# Substitutions in a minibinder against a Chromatiaceae nucleic acid-binding protein

The target is a nucleic acid-binding protein from Chromatiaceae.

Target sequence: MPDTICNTSPLIALDNIGLLGLLEGVYGRVLVAEEVRNEFGSGLPGWIDVVPVQNRNLIRALQLSIDLGESATLALAMERQDARVILDDLKGRKAAQRLGVSFTGLLGVAIKGKQMGVIESVDNVMTRLKQEAPTQSVGASWGEPQGAQR

Starting binder sequence: MREAFLRELRALRRRQRARAERLGANLDALDELFDYYDRFITEAPELSEEEYEFYALSIESALNEYWEVVEAQQ

Folding the sequences together gives this model.
């Protein structure tokens, strides 16, 4: 089973609607880079492991095109034998694709949660994500329509 | 672009659904995936070519998650 490594934005989005536990239900344990922990803040649940990235030069190289959290997330994935990353924006996903790193987003997580019986309704989860963080959804990482103000 | 994207999406849906039926997989979850994207694209304001590319990648990744669970249950 691949390691699941989560970027900052999906963590914040799920936390905002009280559904961080969806990640535990679907993946069991989740990894985050130290940089992602720092961006999220304190107070991660015990089933999230904070893992330092060894190749810090790779973080700096990736930061030329994507933000710090995404750079650390992808660098950590490159250090694991088999990893998937949870990324919610186009630039990060294009970088993952170029690096050959498997990725998913919050819609994919919700679909998997439905299949596994962790949640009953994908539409309910995606609607709550849309309502709780519409102004933070640049690039519509979970497939939400771009509104008139976006 | 919208009509062409939806035509391709619905063709993909038919193929994926036929595969899921052959394997006895969870059709409700698959239907929710495609219902979500069909509604999303149908109701969206005008999308750029880059945005359509993003949603194509998003659909592919969601399907990969779906099939990963199905394969684990076989």
């Amino acid at each position: 089973m691949p390691d699941t490594i989560c970027n900052t934005s999906p963590l914040i989005a799920l936390d905002n609607i009280g559904l961080l536990g969806l990640l535990e239900g679907v993946y069991g344990r989740v990894l985050v880079a130290e940089e992602v922990r720092n961006e999220f803040g304190s107070g991660l649940p015990g089933w999230i492991d904070v893992v330092p990235v060894q190749n810090r030069n790779l973080i700096r190289a990736l930061q030329l095109s994507i933000d710090l959290g995404e750079s650390a997330t992808l660098a950590l994935a490159m250090e694991r034998q088999d990893a998937r990353v949870i990324l919610d924006d186009l630039k990060g996903r294009k970088a993952a694709q170029r690096l050959g790193v498997s990725f998913t987003g919050l819609l994919g997580v919700a679909i998997k949660g439905k299949q596994m019986g962790v949640i009953e309704s994908v539409d309910n989860v995606m609607t709550r994500l849309k309502q709780e963080a519409p102004t933070q959804s640049v690039g519509a990482s979970w497939g939400e329509p771009q509104g008139a103000q976006r | 672009m919208r009509e062409a994207f939806l035509r391709e999406l619905r063709a993909l849906r038919r193929r994926q659904r036929a595969r899921a039926e052959r394997l006895g997989a969870n059709l409700d979850a698959l239907d929710e995936l495609f219902d979500y994207y069909d509604r999303f694209i149908t109701e969206a304001p005008e999308l750029s070519e880059e945005e359509y590319e993003f949603y194509a990648l998003s659909i592919e990744s969601a399907l990969n998650e779906y099939w990963e669970v199905v394969e684990a249950q076989q």

Every structure and outcome described here is computed, not measured.

## 1. E51→D

Binder E51, in helix 3, has no stable contact with the target. Shortening it to aspartate is computed to be neutral, so the starting design remains the reference, the best design so far and the basis for each step. D51 only grazes target Q146. A salt bridge between binder E50 and target K94 disappears at no apparent cost.

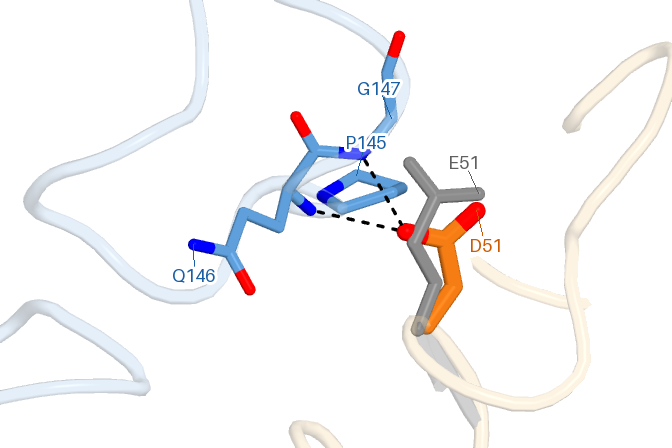
E51→D near target P145, Q146 and G147, with the old side chain gray, the new one orange and target residues blue. Throughout, dashed lines are the polar contacts of just the one model drawn; the text counts only contacts that most of the models share.

## 2. E50→Y

Binder E50, in helix 3, rests against target L90 and pairs with K94. The predicted effect of tyrosine is negative, and it is dropped. Y50 keeps the L90 contact but cannot form a salt bridge. An acid probably suits this spot beside a lysine better than a bulky ring does.

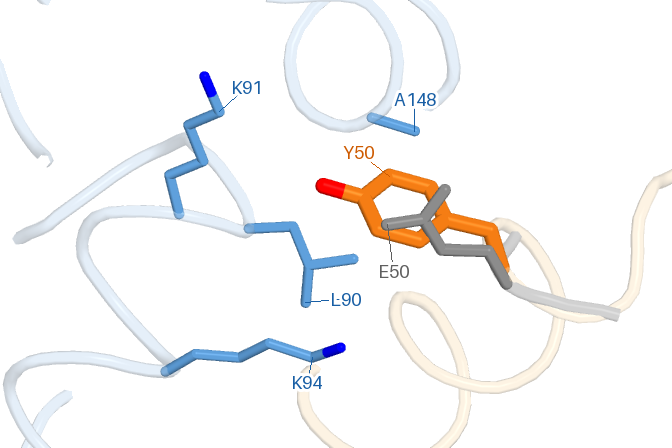
E50→Y beside target L90, K91 and K94.

## 3. F54→Y

Binder F54, in helix 3, lies against target L90, R93, G139 and S141. Adding a hydroxyl makes little predicted difference, and the reference stands. Y54 hydrogen-bonds to the target's D88 backbone and keeps L90 and R93, but exchanges G139 and S141 for P145. Gains and losses may cancel.

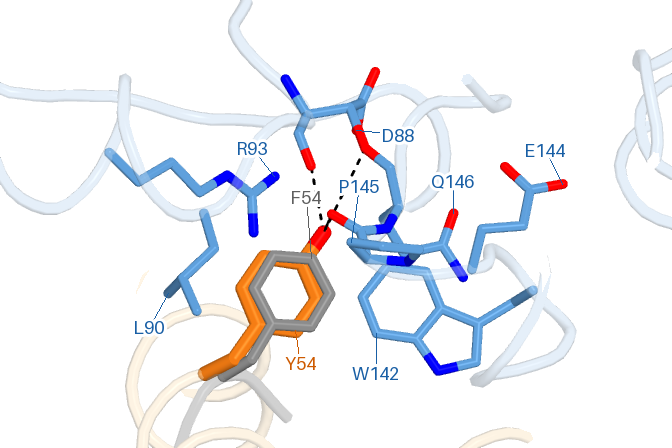
F54→Y among target D88, L90, R93 and P145.

## 4. E51→D + F54→Y + L57→M + S61→A

Two earlier substitutions return with two more in helix 3, where binder L57 touches target Q97 and binder S61 touches target F103. The set is computed to be favorable, and all four enter the reference.

M57 reaches target R93 and F103 as well as Q97, while A61 stays against F103. D51 and Y54 hydrogen-bond to the target backbone at G147 and D88, respectively. Both were neutral alone, so the gain may come from flexible methionine and nonpolar alanine fitting around F103, though neither is isolated.

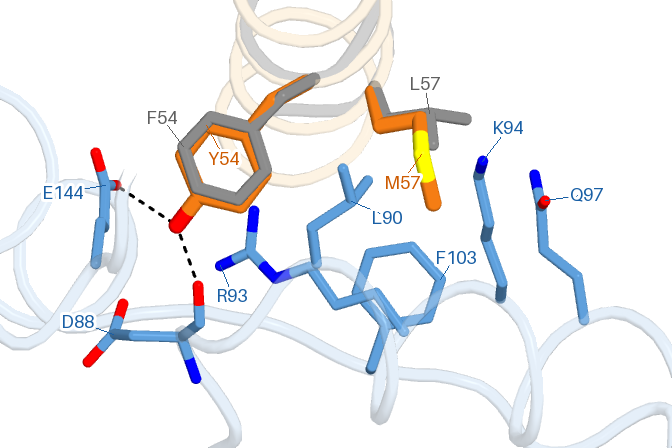
F54→Y and L57→M with target D88, L90, R93, Q97 and F103.

## 5. E32→K + Y36→L + E53→L + E68→P

Binder E32, E53 and E68 form salt bridges with target K114, K94 and the R84/K112 pair, respectively. Binder Y36 lies on target L107 and M126. The predicted effect is strongly negative, and nothing is kept.

The binder can no longer be placed reliably, so its new contacts are unknown. Removing acids that face basic residues is a plausible cause, as is putting proline in helix 3, but the effects cannot be separated.

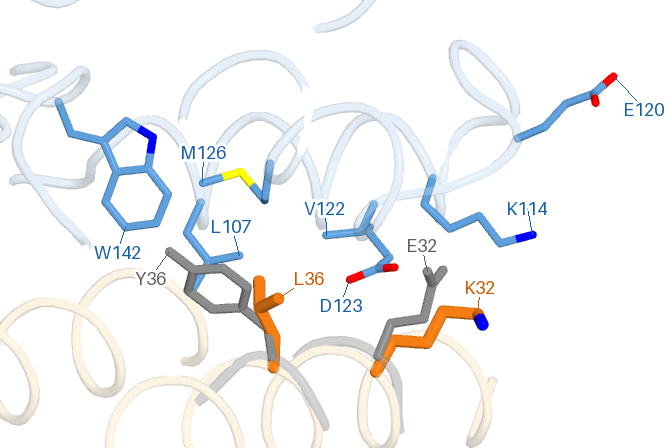
E32→K and Y36→L with target L107, K114, V122 and M126.

## 6. N26→F + Y37→L + A62→L + E65→D

In the binder, loop residue N26 grazes target K114 and Q115, Y37 contacts target L107, and A62 brushes target G108. Binder E65 hydrogen-bonds to target Y27 and T104 and pairs with R84 and K112. The combination is computed to be highly unfavorable and is discarded.

The binder shifts. F26 and L62 both meet target I111, L37 loses contact, and D65 only skims target R84. Aspartate may be too short for the glutamate's polar network, and the added bulk at 26 and 62 could also displace the binder.

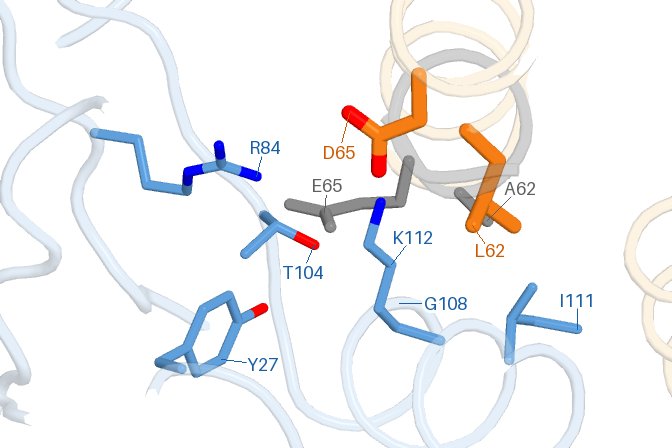
E65→D and A62→L with target Y27, R84, T104, G108 and K112.

## 7. E32→H

Binder E32, in helix 2, pairs with target K114 and hydrogen-bonds to the backbone of V122 and D123. Histidine is computed to be unfavorable, so glutamate stays.

H32 instead bonds to the target's I111 backbone and leans on K114 and Q115. The binder moves, and its Y36 leaves target L107 and M126. This suggests that the carboxylate holds helix 2 in register.

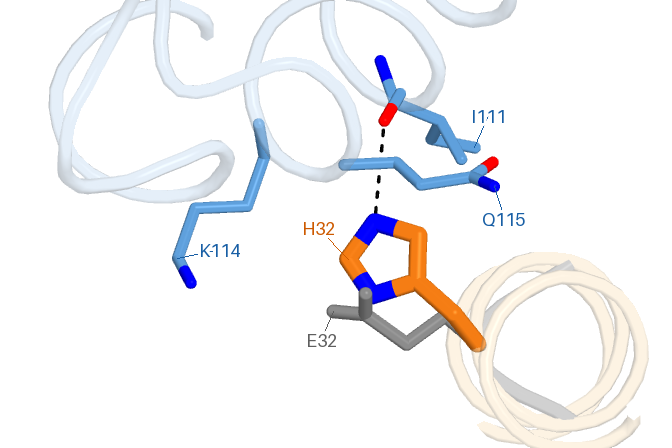
E32→H near target I111, K114 and Q115, with the old binder overlaid on the new pose.

## 8. Y54→K

Binder Y54 sits against target D88, L90 and R93 and bonds to the D88 backbone. Lysine has a negative predicted effect and is not adopted. K54 gives up these contacts and touches target R150 instead. A thin, positive side chain is probably a poor replacement for a ring next to leucine and arginine.

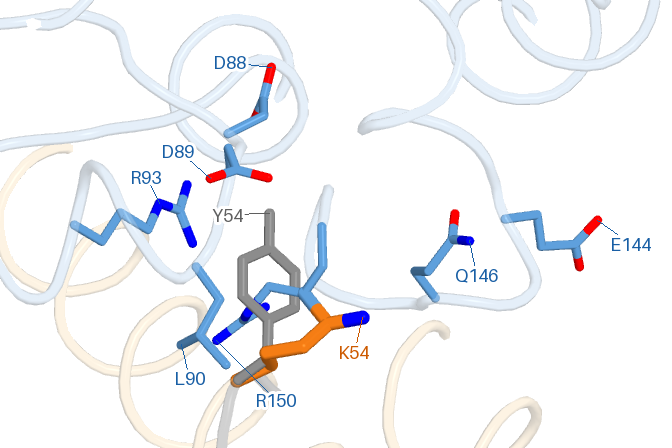
Y54→K with target D88, L90, R93 and R150.

## 9. F40→V

In the reference, binder F40 in helix 2 makes no lasting target contact. The predicted effect of valine is positive, and V40 is carried forward. It only brushes target E144, while binder Y54 gains contact with target P145. The smaller side chain may leave room for this target loop, though the contacts explain little.

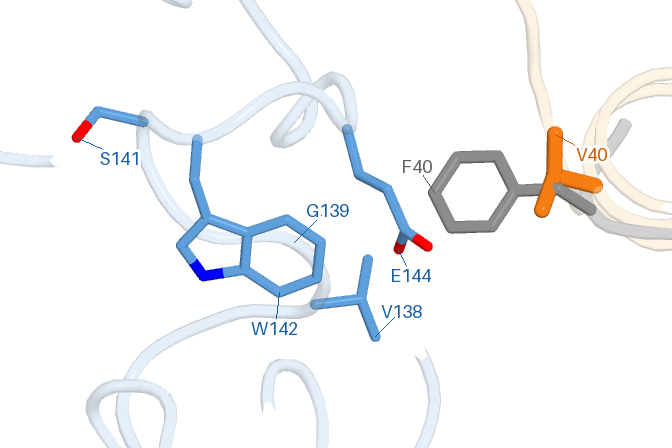
F40→V near target S141, W142 and E144.

## 10. Y54→I + E68→L

Binder Y54 now touches target D88, L90, G143 and P145, and binder E68 pairs with target R84 and K112. Together the substitutions are computed to be unfavorable, leaving the reference unchanged.

I54 meets target D89, L90 and S141 without the D88 hydrogen bond, and L68 makes no stable contact. Losing the ring, the salt bridges or both could be responsible.

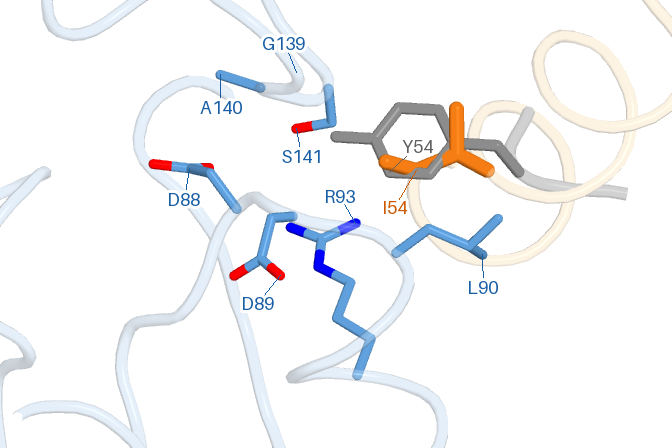
Y54→I with target D88, D89, L90 and S141.

## 11. Y37→R + S58→D

Binder Y37, in helix 2, contacts target L107, and binder S58, in helix 3, hydrogen-bonds to target R93. The pair is computed to be favorable, and both join the reference.

R37 forms a salt bridge with target E144, and D58 forms one with target R93. D58 also lies near the target acids D88 and E144, a repulsion that R37 may soften. Better charge matching is a likely reason, but neither substitution is tested alone.

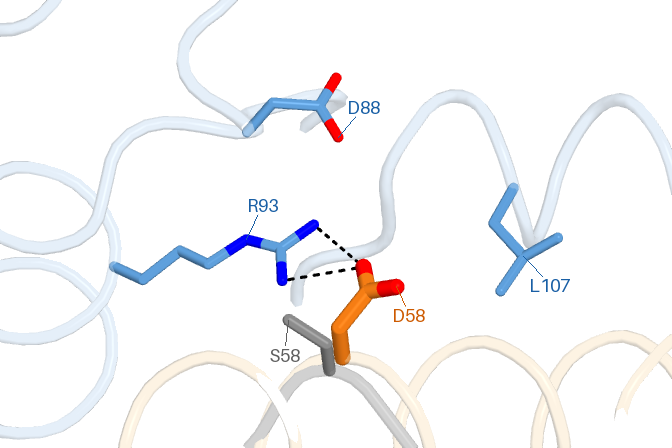
S58→D beside target D88, R93 and L107.

## 12. A62→D

Binder A62, in helix 3, now rests on target L107. With aspartate the predicted effect is negative, so alanine is retained. D62 still touches L107, while binder Y36 and R37 lose their bonds to target E144. Pressing a charge against leucine probably strips it of water without supplying a partner.

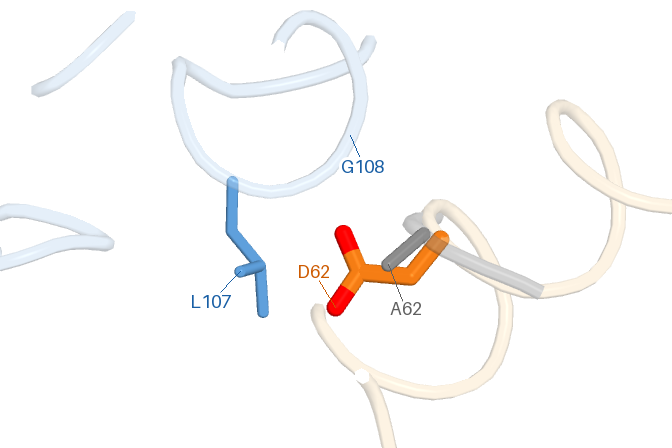
A62→D next to target L107 and G108.

## 13. L47→Y + Y54→K + M57→P + V70→H

Binder L47, in a loop, and V70, in helix 3, lightly touch target G147 and Q115, respectively. Binder Y54 contacts target D88, L90, E144 and P145, and binder M57 covers target R93 and F103. This set is computed to be very unfavorable and is dropped.

No dependable binding arrangement emerges. K54 was already unfavorable alone, and a proline within helix 3 may add to the damage by distorting the backbone.

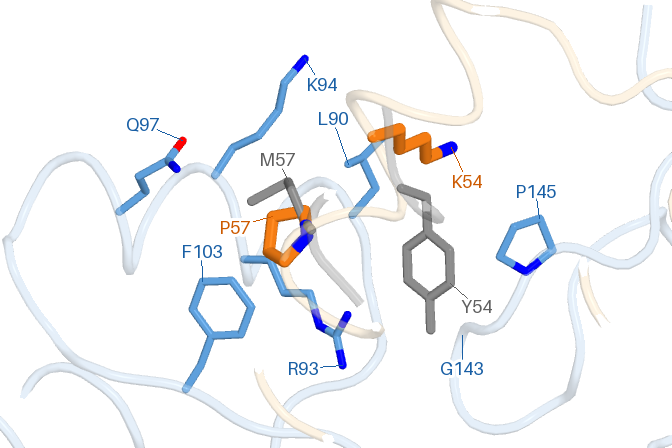
Y54→K and M57→P overlaid on the earlier design's pose, with target L90, R93 and F103.

## 14. A29→V + Y54→F

Binder A29, in helix 2, skims target I111, K114 and Q115, while binder Y54 bonds to the target's D88 backbone. The predicted effect is neutral, and neither substitution is kept.

V29 sits more fully against the same residues. F54 loses the hydrogen bond but contacts target D88, L90, R93 and the G139–S141 stretch, among others. As in step 3, the ring seems to matter more than its hydroxyl.

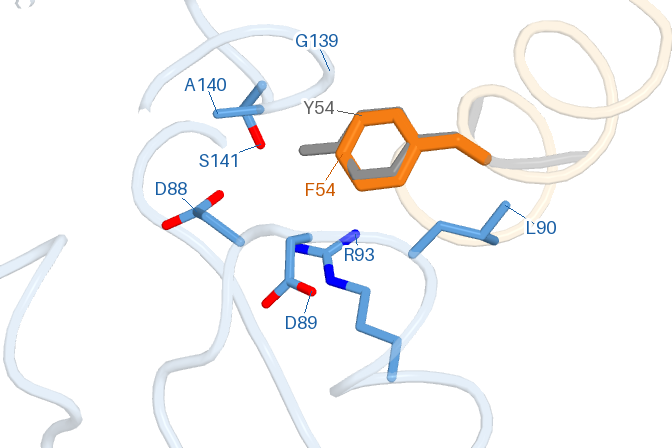
Y54→F among target D88, L90, R93, G139 and S141.

## 15. E8→R + E50→D

Binder E8, in helix 1, has no regular target partner, and binder E50 now touches only target L90. The prediction is essentially unchanged, and the reference holds. R8 finds no partner either, and D50 preserves both the charge and the L90 contact, which probably explains the tolerance.

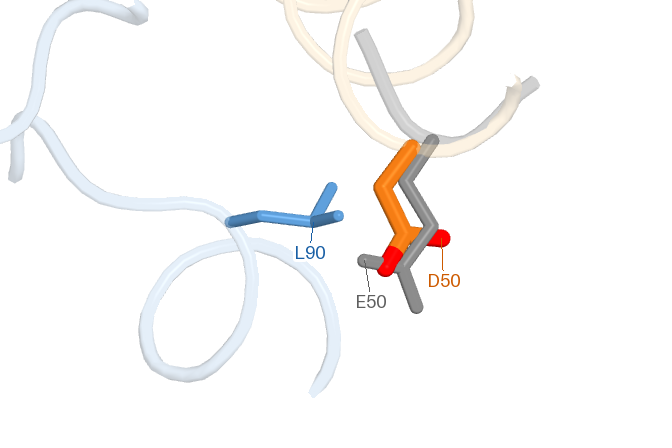
E50→D beside target L90.

## 16. E46→K + D51→P + E53→K + Y66→F

Binder loop residue E46 shares a backbone hydrogen bond with target A148. In helix 3, D51 touches target P145, E53 meets target L90 and pairs with K94, and Y66 lies on target I111 and Q115. The predicted effect is negative, and the set is discarded.

K46 and K53 lose contact, P51 only grazes P145, and F66 keeps the tyrosine's contacts. The charge reversals or the proline therefore seem likelier causes than the missing hydroxyl.

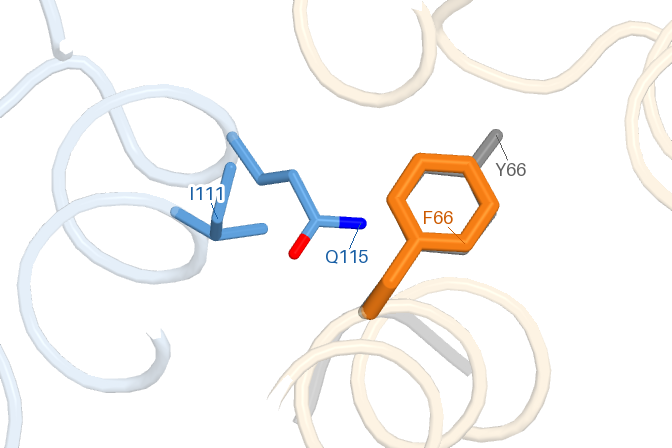
Y66→F with target I111 and Q115.

## 17. Y36→F

Binder Y36, in helix 2, lies against target L107 and M126 and hydrogen-bonds to E144. Removing its hydroxyl is computed to be neutral, and tyrosine stays. F36 keeps both nonpolar contacts, while the hydrogen bond and binder R37's salt bridge to E144 disappear. Those links appear dispensable when the ring remains seated.

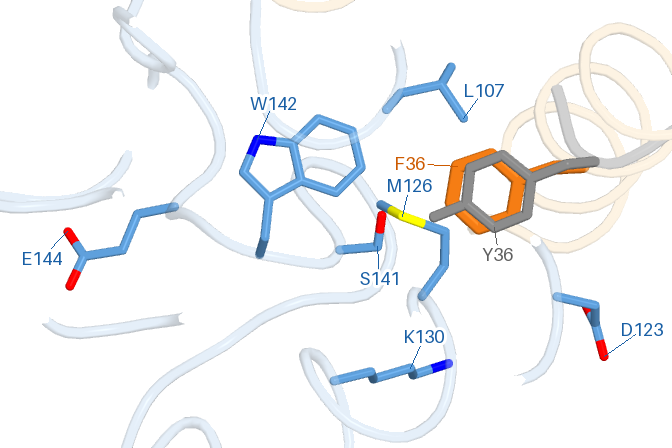
Y36→F with target L107, M126 and E144.

## The resulting design

The best design overall comes from step 11 and carries Y37→R + F40→V + E51→D + F54→Y + L57→M + S58→D + S61→A. It is computed to be far more favorable than the start, and its interface is predicted with confidence.

Final binder sequence: MREAFLRELRALRRRQRARAERLGANLDALDELFDYRDRVITEAPELSEEDYEYYAMDIEAALNEYWEVVEAQQ

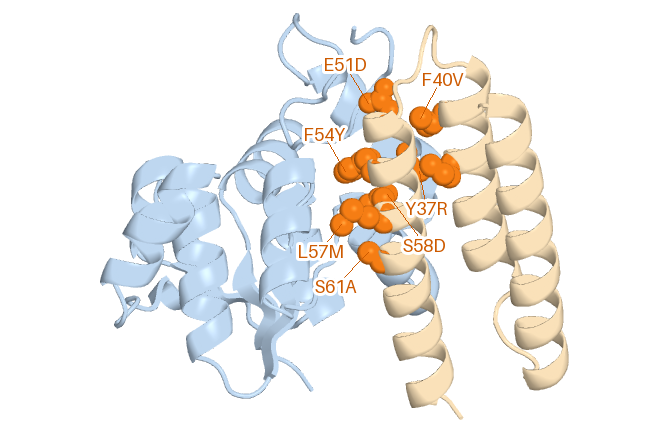
The final complex, with the target pale blue, the binder pale orange and side chains that differ from the start as orange spheres.

## What this target wants from a binder

The predictions favor binder acids facing the target's basic residues: E32 at K114, E53 at K94, D58 at R93, and E65 and E68 at R84 and K112. Of these, only E32 is tested alone.

They also favor nonpolar packing: an aromatic ring at binder position 54 against target L90, and tyrosine or phenylalanine at 36 against target L107 and M126. Valine is preferred to phenylalanine at 40. Binder M57 and A61 against target F103, and binder R37 near target E144, are supported only as parts of combinations.

The predictions disfavor histidine at binder position 32, tyrosine at 50, lysine at 54 and aspartate in place of the small A62. Combined substitutions also argue, less firmly, against prolines in helix 3, shortening E65, and removing or reversing the interface's negative charges.